Side-chain replacements in a minibinder against metallo-beta-lactamase domain-containing protein 1

The target is metallo-beta-lactamase domain-containing protein 1 from Xenopus laevis.

Target sequence: MASLQANATSSLQYQTAPLESSHIPGSPHSVHVLLEGYSKDVGGDLFQADGSVTLIQGPLTVLVDTAGPWSRDSLLQSLQNQGVAPADVTHVICTHGHSDHVGNLNLFSHAEILVSYDLWRNGYYVAHDFRAGVPYVLPGGEGLEVVATPGHTGSDISLLVPGTSLGTVVVAGDLFEREGDGDSWQPLSEDPERQEDSRAAILKVADVIIPGHGPPFRVIKHGQLAQQETKNN

Starting sequence of the 70-residue minibinder: SRAEEFEKSARMLERILRNMLQGLQNELVEIRRYNQGASPEELAAMEQAAIEYWGASMQRYVQKFVDKFA

Modelled complex:
């Protein structure tokens, strides 16, 4: 069932709904969730978690996050199921530097690699001013953009994927823990006020969000609902 | 229960406020470390802006907690 979230600063309201598919067709790029992130309290102050892993396919082959080291075999199997060898991956984008997101970077040492604001390309670190809010437009990506979405850490990034069958997909990492995370993300945040701004900015542009530790979900905006009813009438 | 919900929310707020105080402390250290050529007036302005940012954030989160249980 869709949930309603109020944005106190914009008067816009959002609803969310689960997405029943791990695959979103698109042109020029499609989106596949290879490994669905999770987070589970298993008792005794013990905790299990892993980050979502998302494959973007088209002119580029982009992997967003690499899960934790314990998920290496699952990652390789999920890539194989999509007909993708590690060598086929042209870009790896890690939304932030926590172990459950960067755990298998070594499999893709040939690729262009982003970890937060660190950009590695062809053997060199390359400067890009994420801190000034300048999007990084992937060369040859035909509209793929990496944007700074700080707060969970000081330097989180998200990938914007336009042109899908469901509109703009944002692969957001731990900017969103999961659909309906309420305020449970706040104690995990290095800067909750900054993260709130980043969340609001992404909610304005996303039609689908792929969160760090749950299944993908749709974002439904009140303006879109009212506009649709006006056109149909 | 309301008492259990209050206790859970208070623990979350405590964690959030602790993180925010650490963020302020870290920013104040970084201002001094990375602005060695700045005038005392420029440093004081940067420090005041940091205090205002983190102070306002803490105030808003305390108010959200108060509003939840008012």
């Amino acid at each position: 069932m869709a949930s309603l979230q109020a944005n106190a600063t914009s008067s816009l309201q959002y609803q969310t709904a689960p997405l029943e598919s791990s695959h979103i067709p698109g042109s020029p790029h499609s989106v596949h969730v290879l490994l669905e992130g999770y987070s589970k309290d298993v008792g005794g102050d013990l905790f299990q978690a892993d980050g979502s892993v998302t494959l973007i396919q088209g002119p580029l082959t982009v992997l967003v996050d690499t899960a934790g080291p314990w998920s290496r075999d699952s990652l390789l199997q999920s890539l194989q199921n999509q007909g993708v060898a590690p060598a086929d991956v042209t870009h790896v984008i890690c939304t932030h530097g926590h172990s459950d997101h960067v755990g298998n970077l070594n499999l893709f040492s040939h690729a262009e690699i982003l970890v937060s604001y660190d950009l590695w390309r062809n053997g060199y670190y390359v400067a890009h001013d994420f801190r000034a809010g300048v999007p990084y437009v992937l060369p040859g990506g035909e509209g793929l953009e990496v944007v700074a979405t700080p707060g969970h850490t000081g330097s989180d990034i998200s990938l914007l994927v336009p042109g899908t069958s469901l509109g703009t997909v944002v692969v957001a990492g731990d900017l969103f823990e999961r659909e309906g995370d309420g305020d449970s993300w706040q104690p995990l945040s290095e800067d909750p006020e900054r993260q709130e701004d980043s969340r609001a900015a992404i909610l304005k542009v996303a039609d689908v969000i792929i969160p760090g530790h749950g299944p993908p979900f749709r974002v439904i905006k009140h303006g879109q609902l009212a506009q649709q009813e006006t056109k149909n009438n | 229960s309301r008492a259990e919900e209050f206790e859970k929310s208070a623990r979350m707020l405590e964690r959030i406020l602790r993180n925010m105080l650490q963020g302020l402390q870290n920013e104040l250290v970084e201002i001094r470390r990375y602005n060695q050529g700045a005038s005392p007036e420029e440093l004081a302005a940067m420090e005041q802006a940091a205090i205002e940012y983190w102070g306002a954030s803490m105030q808003r989160y305390v108010q959200k907690f108060v509003d939840k249980f008012a």

All structures and outcomes described here are computed, not measured, and come from assessing the interface in predicted complexes.

What does Y53R do to the starting design? The binder's Tyr53 lies in helix 2, and its contacts are unknown because the starting design cannot be placed reliably on the target.

Result: Predicted affinity falls, and the starting design is kept. The variant has no dependable placement either, so there are no contacts to explain the loss.

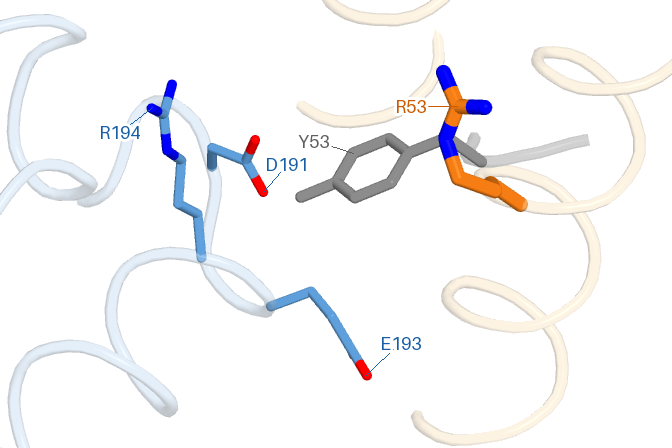
Y53R with the old side chain in gray, the new one in orange, and the target's Asp191, Glu193 and Arg194 in blue. In every panel, a dashed line is a polar contact in that particular model; the text goes by what most predictions agree on, which may be fewer bonds.

What happens when K8E, Y53K and W54Y are made together? Lys8 is in the binder's helix 1, while Tyr53 and Trp54 are neighbors in helix 2. None has a known partner on the target.

Result: Predicted affinity rises sharply, and this variant becomes the best design so far. The binder now takes a well-defined position. Its Lys53 forms a salt bridge with the target's Asp191, and its Tyr54 rests against the same aspartate and hydrogen bonds to it. Glu8 makes no consistent contact. A positive charge and a hydroxyl donor both suit a carboxylate, which may account for the gain, but no single replacement can be credited.

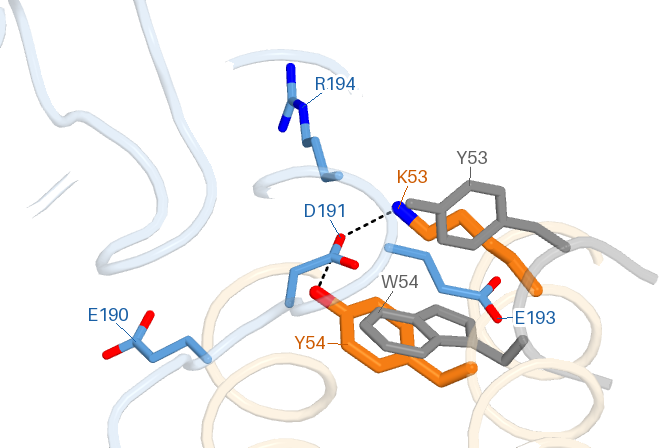
Y53K and W54Y, with the target's Glu190, Asp191, Glu193 and Arg194.

How does this new design respond to N19R, Y54M and Y61Q? In the binder's helix 1, Asn19 hydrogen bonds to the backbone of the target's Pro187. In helix 2, Tyr54 engages the target's Asp191, and Tyr61 lies against the target's Gln186 and Pro192, with a hydrogen bond to the glutamine.

Result: The combination is predicted to be tolerated, but it brings no gain and is not kept. Arg19 hydrogen bonds to the backbone of the target's Leu188 and touches both Leu188 and Ser189. Met54 stays against Asp191, while Gln61 only grazes Gln186 and Pro192. Elsewhere in the binder, Arg15 leaves the target's Pro187, Lys53 loses its salt bridge, and Glu27 is no longer near the like-charged Asp191. The new contacts and the relief of repulsion may roughly offset the losses.

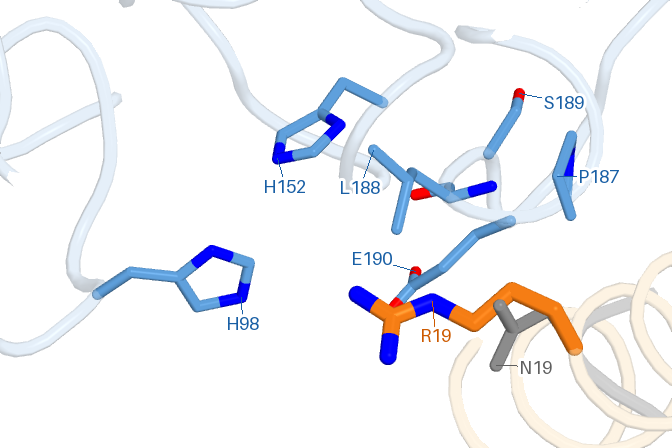
N19R, with target residues including Pro187, Leu188, Ser189 and Glu190.

What is the effect of I16W? The binder's Ile16, in helix 1, sits against the target's Gln186 and Pro187.

Result: The replacement is predicted to be very damaging, and Ile16 stays. The variant has no reliable placement on the target. A likely reason is that isoleucine fits a tight space between the binder's helix and the target's, where the much larger indole ring would hold them apart.

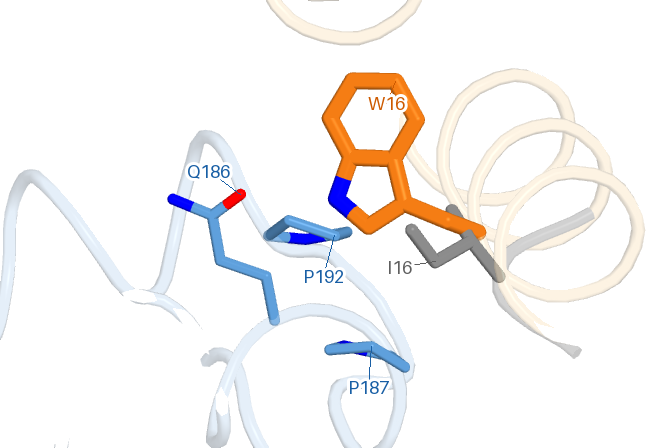
I16W, with the target's Gln186, Pro187 and Pro192.

How do M12V, I16Y and Y61N fare together? In the binder's helix 1, Met12 touches the target's Asp183 and Pro187, and Ile16 touches Gln186 and Pro187. From helix 2, Tyr61 hydrogen bonds to Gln186 and rests on it and on Pro192.

Result: Predicted affinity falls steeply, and the variant is dropped. Its position on the target becomes uncertain. A bulky ring at position 16 may again be at fault, but the shorter side chains at 12 and 61 could also leave the target's prolines uncovered, and these effects cannot be separated.

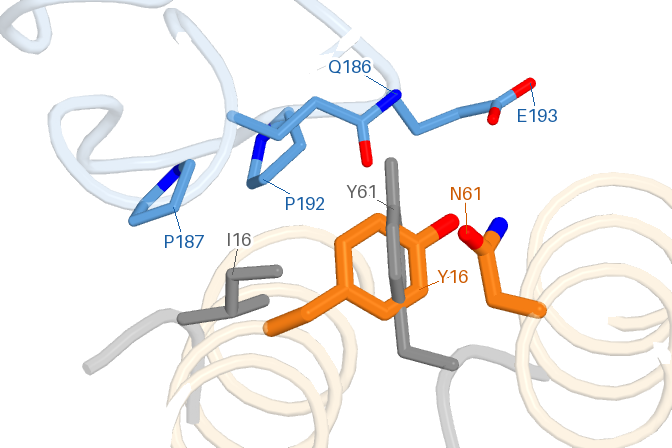
I16Y and Y61N, with the target's Gln186, Pro187, Pro192 and Glu193.

What follows from Y34R? The binder's Tyr34, late in helix 1, lies alongside the target's Arg131 and hydrogen bonds to it.

Result: The replacement is predicted to be advantageous and is carried forward. Arg34 still lies against Arg131, but a close approach of positive charges takes the place of the hydrogen bond. The binder's Tyr54 also loses its hydrogen bond to the target's Asp191. The binder's Glu27 is no longer close to that aspartate, which might ease some repulsion, but on the whole the contacts do not explain the gain.

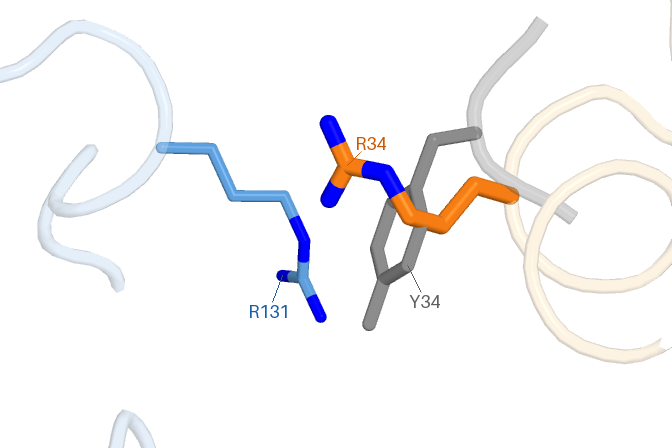
Y34R, with the target's Arg131.

Does L21Q change the prediction? The binder's Leu21 is in helix 1 and has no persistent contact with the target.

Result: Predicted affinity rises slightly, enough to make this the best design so far. Gln21 has no regular partner on the target either, so the small benefit is presumably indirect.

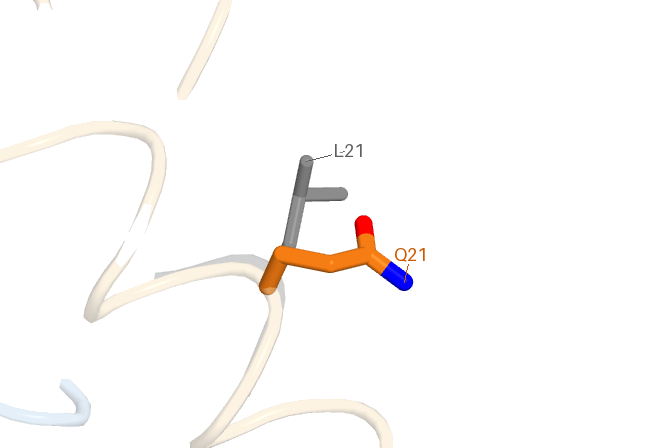
L21Q, with no target residue near enough to be drawn.

What does N19R do when made alone? In the best design so far, the binder's Asn19 hydrogen bonds to the backbone of the target's Pro187 and touches Ser189.

Result: Predicted affinity falls a long way, so Asn19 is retained. The binder can no longer be positioned with confidence. A short amide may suit this close approach to the target's backbone better than a long, charged side chain does. Yet Arg19 is accommodated in the earlier variant with Y54M and Y61Q, which also lacks Y34R and L21Q, so its cost appears to depend on the rest of the binder.

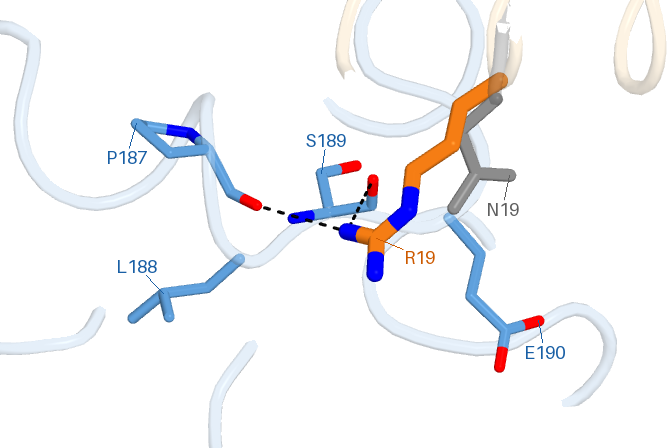
N19R, with the old binder superposed on the new pose and the target's Pro187, Leu188, Ser189 and Glu190 drawn.

What comes of Y61M? At this stage the binder's Tyr61, in helix 2, rests against the target's Gln186 and Pro192.

Result: This replacement is predicted to be very harmful and is not adopted. Met61 reaches Pro192 but not Gln186. The binder's Asn19 moves its hydrogen bond from the backbone of the target's Pro187 to that of Ser189, and the binder's Arg34 gains a salt bridge with the target's Asp118. The broad tyrosine ring may help seat the binder in a way that a flexible methionine cannot. The ring is not required in every setting, however, since Gln61 is tolerated alongside N19R and Y54M.

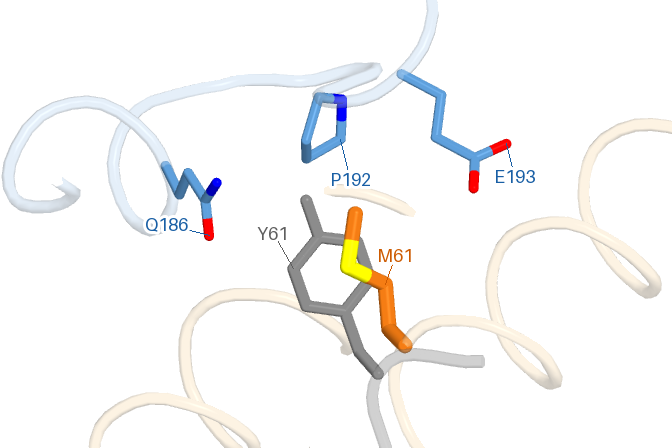
Y61M, with the target's Gln186, Pro192 and Glu193.

How does Y54K affect the design? The binder's Tyr54 leans on the target's Asp191, which also forms a salt bridge with the binder's Lys53.

Result: Predicted affinity falls, and Tyr54 remains. Lys54 makes its own salt bridge with Asp191 and a hydrogen bond to the backbone of the target's Glu190, but the bridge from Lys53 disappears. The adjacent lysines probably compete for the carboxylate, so the design merely exchanges one ion pair for another while giving up the ring's contact.

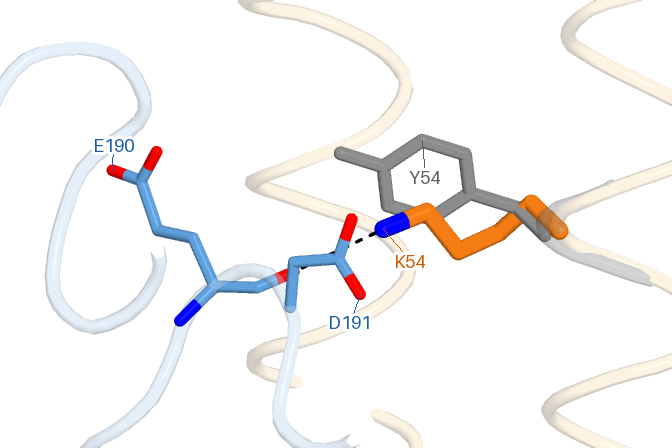
Y54K, with the target's Glu190 and Asp191.

What happens with M20H? The binder's Met20, near the middle of helix 1, is in contact with the target's Pro192.

Result: There is a large fall in predicted affinity, and the variant is set aside. His20 still touches Pro192, but the binder's Asn19 loses contact with the target's Ser189, and the binder's Ser57 loses its hydrogen bond to the target's Glu193. A rigid, polar ring probably conforms to the proline less well than methionine does, disturbing contacts on both binder helices.

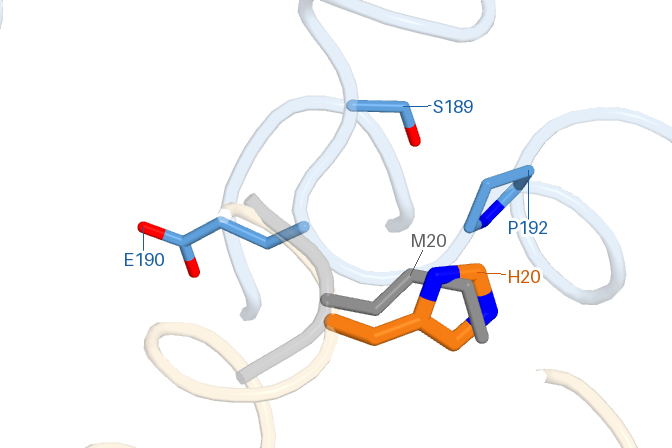
M20H, with the target's Ser189, Glu190 and Pro192.

What is the combined effect of I16W, E30D and Y61W? The binder's Ile16 touches the target's Gln186 and Pro187, its Glu30 in helix 1 forms a salt bridge with the target's Arg131, and its Tyr61 touches Gln186 and Pro192.

Result: Together they are predicted to be severely damaging, and none is kept. No trustworthy arrangement of the complex emerges. I16W has a similar effect alone in an earlier design and may be sufficient here, so the variant says little about Asp30 or Trp61.

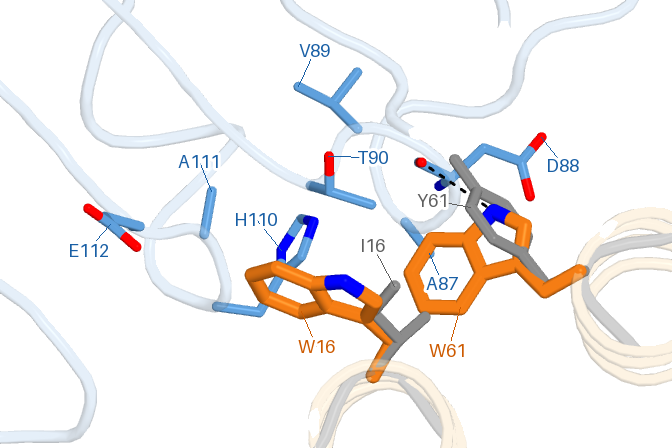
Y61W and I16W, with the old binder superposed on the new pose and target residues including Asp88, Val89, His110 and Glu112 drawn.

How does the design fare with E30W? The binder's Glu30 pairs with the target's Arg131, and the binder's Arg34 lies against the same arginine one helical turn further on.

Result: The replacement is predicted to be harmful, and Glu30 stays. Trp30 lies against Arg131, Arg34 loses its contact there, and the binder's Glu27 forms a new salt bridge with Arg131. This rearrangement apparently does not make up for losing the acid at position 30 and the contact from Arg34.

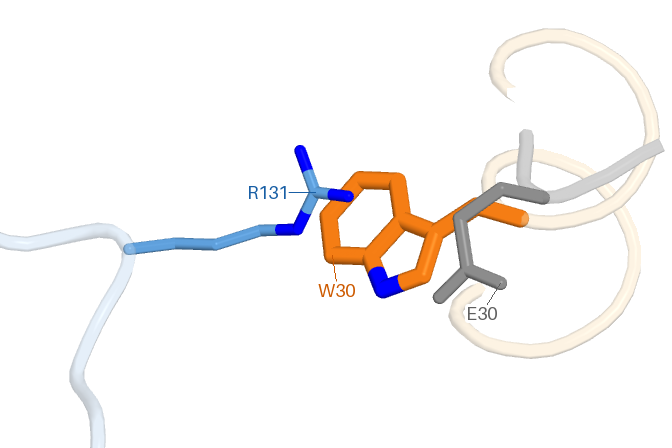
E30W, with the target's Arg131.

What does M20W do? The binder's Met20 presents a flexible, nonpolar side chain to the target's Pro192.

Result: Predicted affinity falls sharply, leaving the best design so far unchanged. The variant has no well-defined position on the target. Both histidine and tryptophan do poorly here, which suggests that the space beside Pro192 suits a slender, adaptable chain better than a ring.

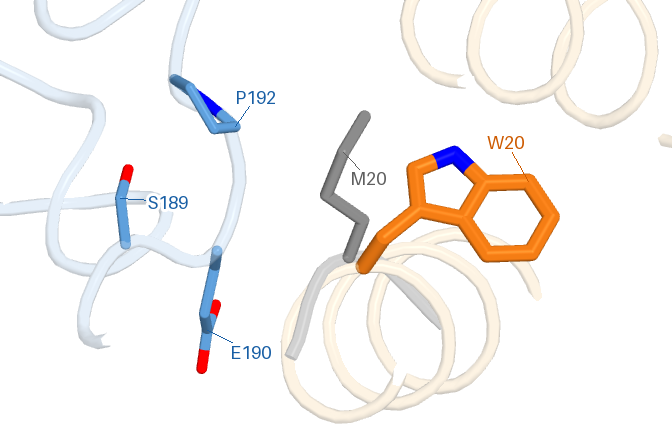
M20W, with the target's Ser189, Glu190 and Pro192.

How does the prediction respond to R18Y? The binder's Arg18 is in helix 1 and has no consistent partner on the target.

Result: The replacement is predicted to be harmless, though it offers no advantage and is not carried forward. Tyr18 makes no lasting contact either. The binder's Tyr54 regains its hydrogen bond to the target's Asp191, while the binder's Asn19 loses contact with the target's Ser189. Position 18 probably matters little because it lies outside the interface.

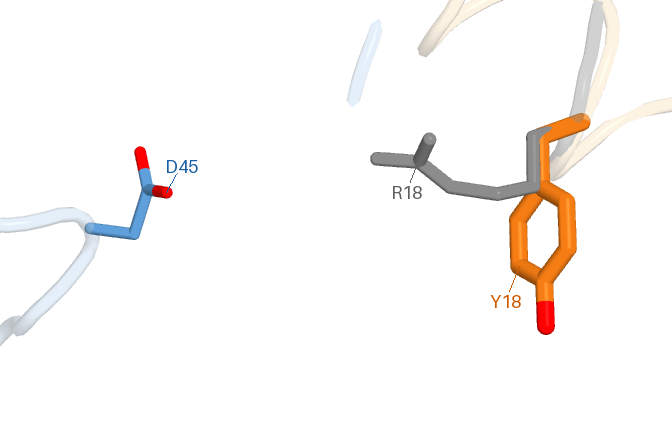
R18Y, with the target's Asp45.

What does E30D do on its own? It shortens by one methylene group the binder's Glu30, which forms the salt bridge with the target's Arg131.

Result: Predicted affinity holds about level, and the design keeps Glu30. Asp30 preserves the salt bridge, and the binder's Glu27 comes close to the target's like-charged Asp191 again without an evident net cost. Taken with E30W, this suggests that negative charge matters more at position 30 than exact reach.

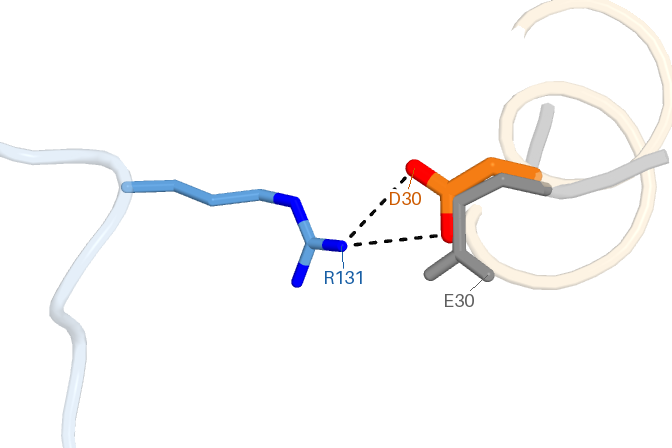
E30D, with the target's Arg131.

What is the effect of S57H? The binder's Ser57 lies in helix 2 between Tyr54 and Tyr61, and hydrogen bonds to the target's Glu193.

Result: The replacement is predicted to be highly damaging, and Ser57 is kept. The binder's placement becomes unreliable. Histidine can also donate a hydrogen bond, so the likelier problem is its size in a spot where a small hydroxyl already reaches the target.

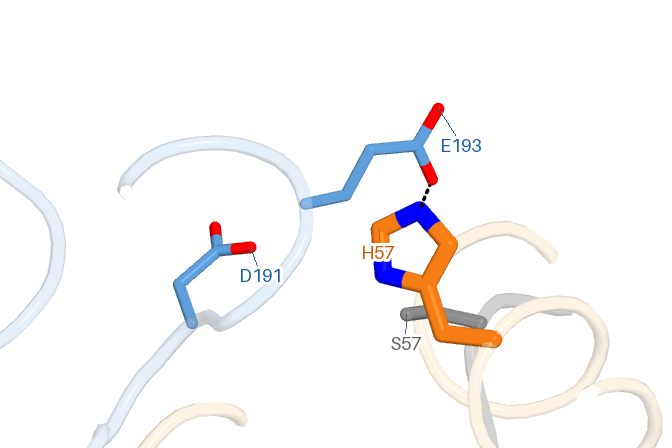
S57H, with the target's Asp191 and Glu193.

The best design overall carries K8E, L21Q, Y34R, Y53K and W54Y. Its predicted affinity is far above that of the starting design, and its interface is modelled with confidence.

Final sequence: SRAEEFEESARMLERILRNMQQGLQNELVEIRRRNQGASPEELAAMEQAAIEKYGASMQRYVQKFVDKFA

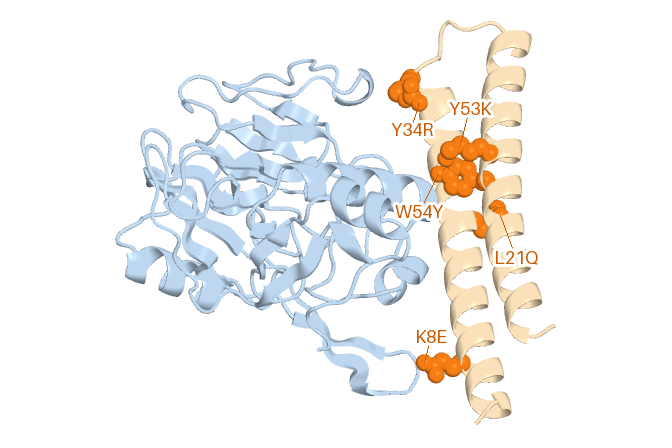
The whole final complex, with the target in pale blue, the binder in pale orange and the side chains that differ from the start as orange spheres.

Against this target, the predictions favor a binder that fits closely over the stretch from Asp183 to Glu193 and also reaches Arg131. Around the target's Gln186, Pro187 and Pro192, they favor nonpolar side chains without rings at binder positions 16 and 20, here isoleucine and methionine, together with Tyr61 and the short amide of Asn19, which bonds to the target's backbone. The preferences at 19 and 61 appear to depend on the surrounding sequence. The binder's Met12 and Arg15 also touch this patch, though neither is tested alone.

For the target's charged residues, the predictions mostly favor complementary partners on the binder: Lys53 with Tyr54 at Asp191, a small hydrogen bond donor such as Ser57 at Glu193, and either acid at position 30 facing Arg131. Arg34 is preferred to tyrosine despite its like charge, for reasons the contacts leave open. The binder's Asn26 hydrogen bonds to the target's Glu190 and its Arg60 forms a salt bridge with Glu193, but their contributions are untested.

The predictions argue against aromatic rings at binder positions 16, 20 and 57, tryptophan in place of the acid at 30, a second lysine at 54, and N19R or Y61M made alone. They also favor judging a replacement across the whole interface, because a new salt bridge or hydrogen bond can come at the expense of existing contacts.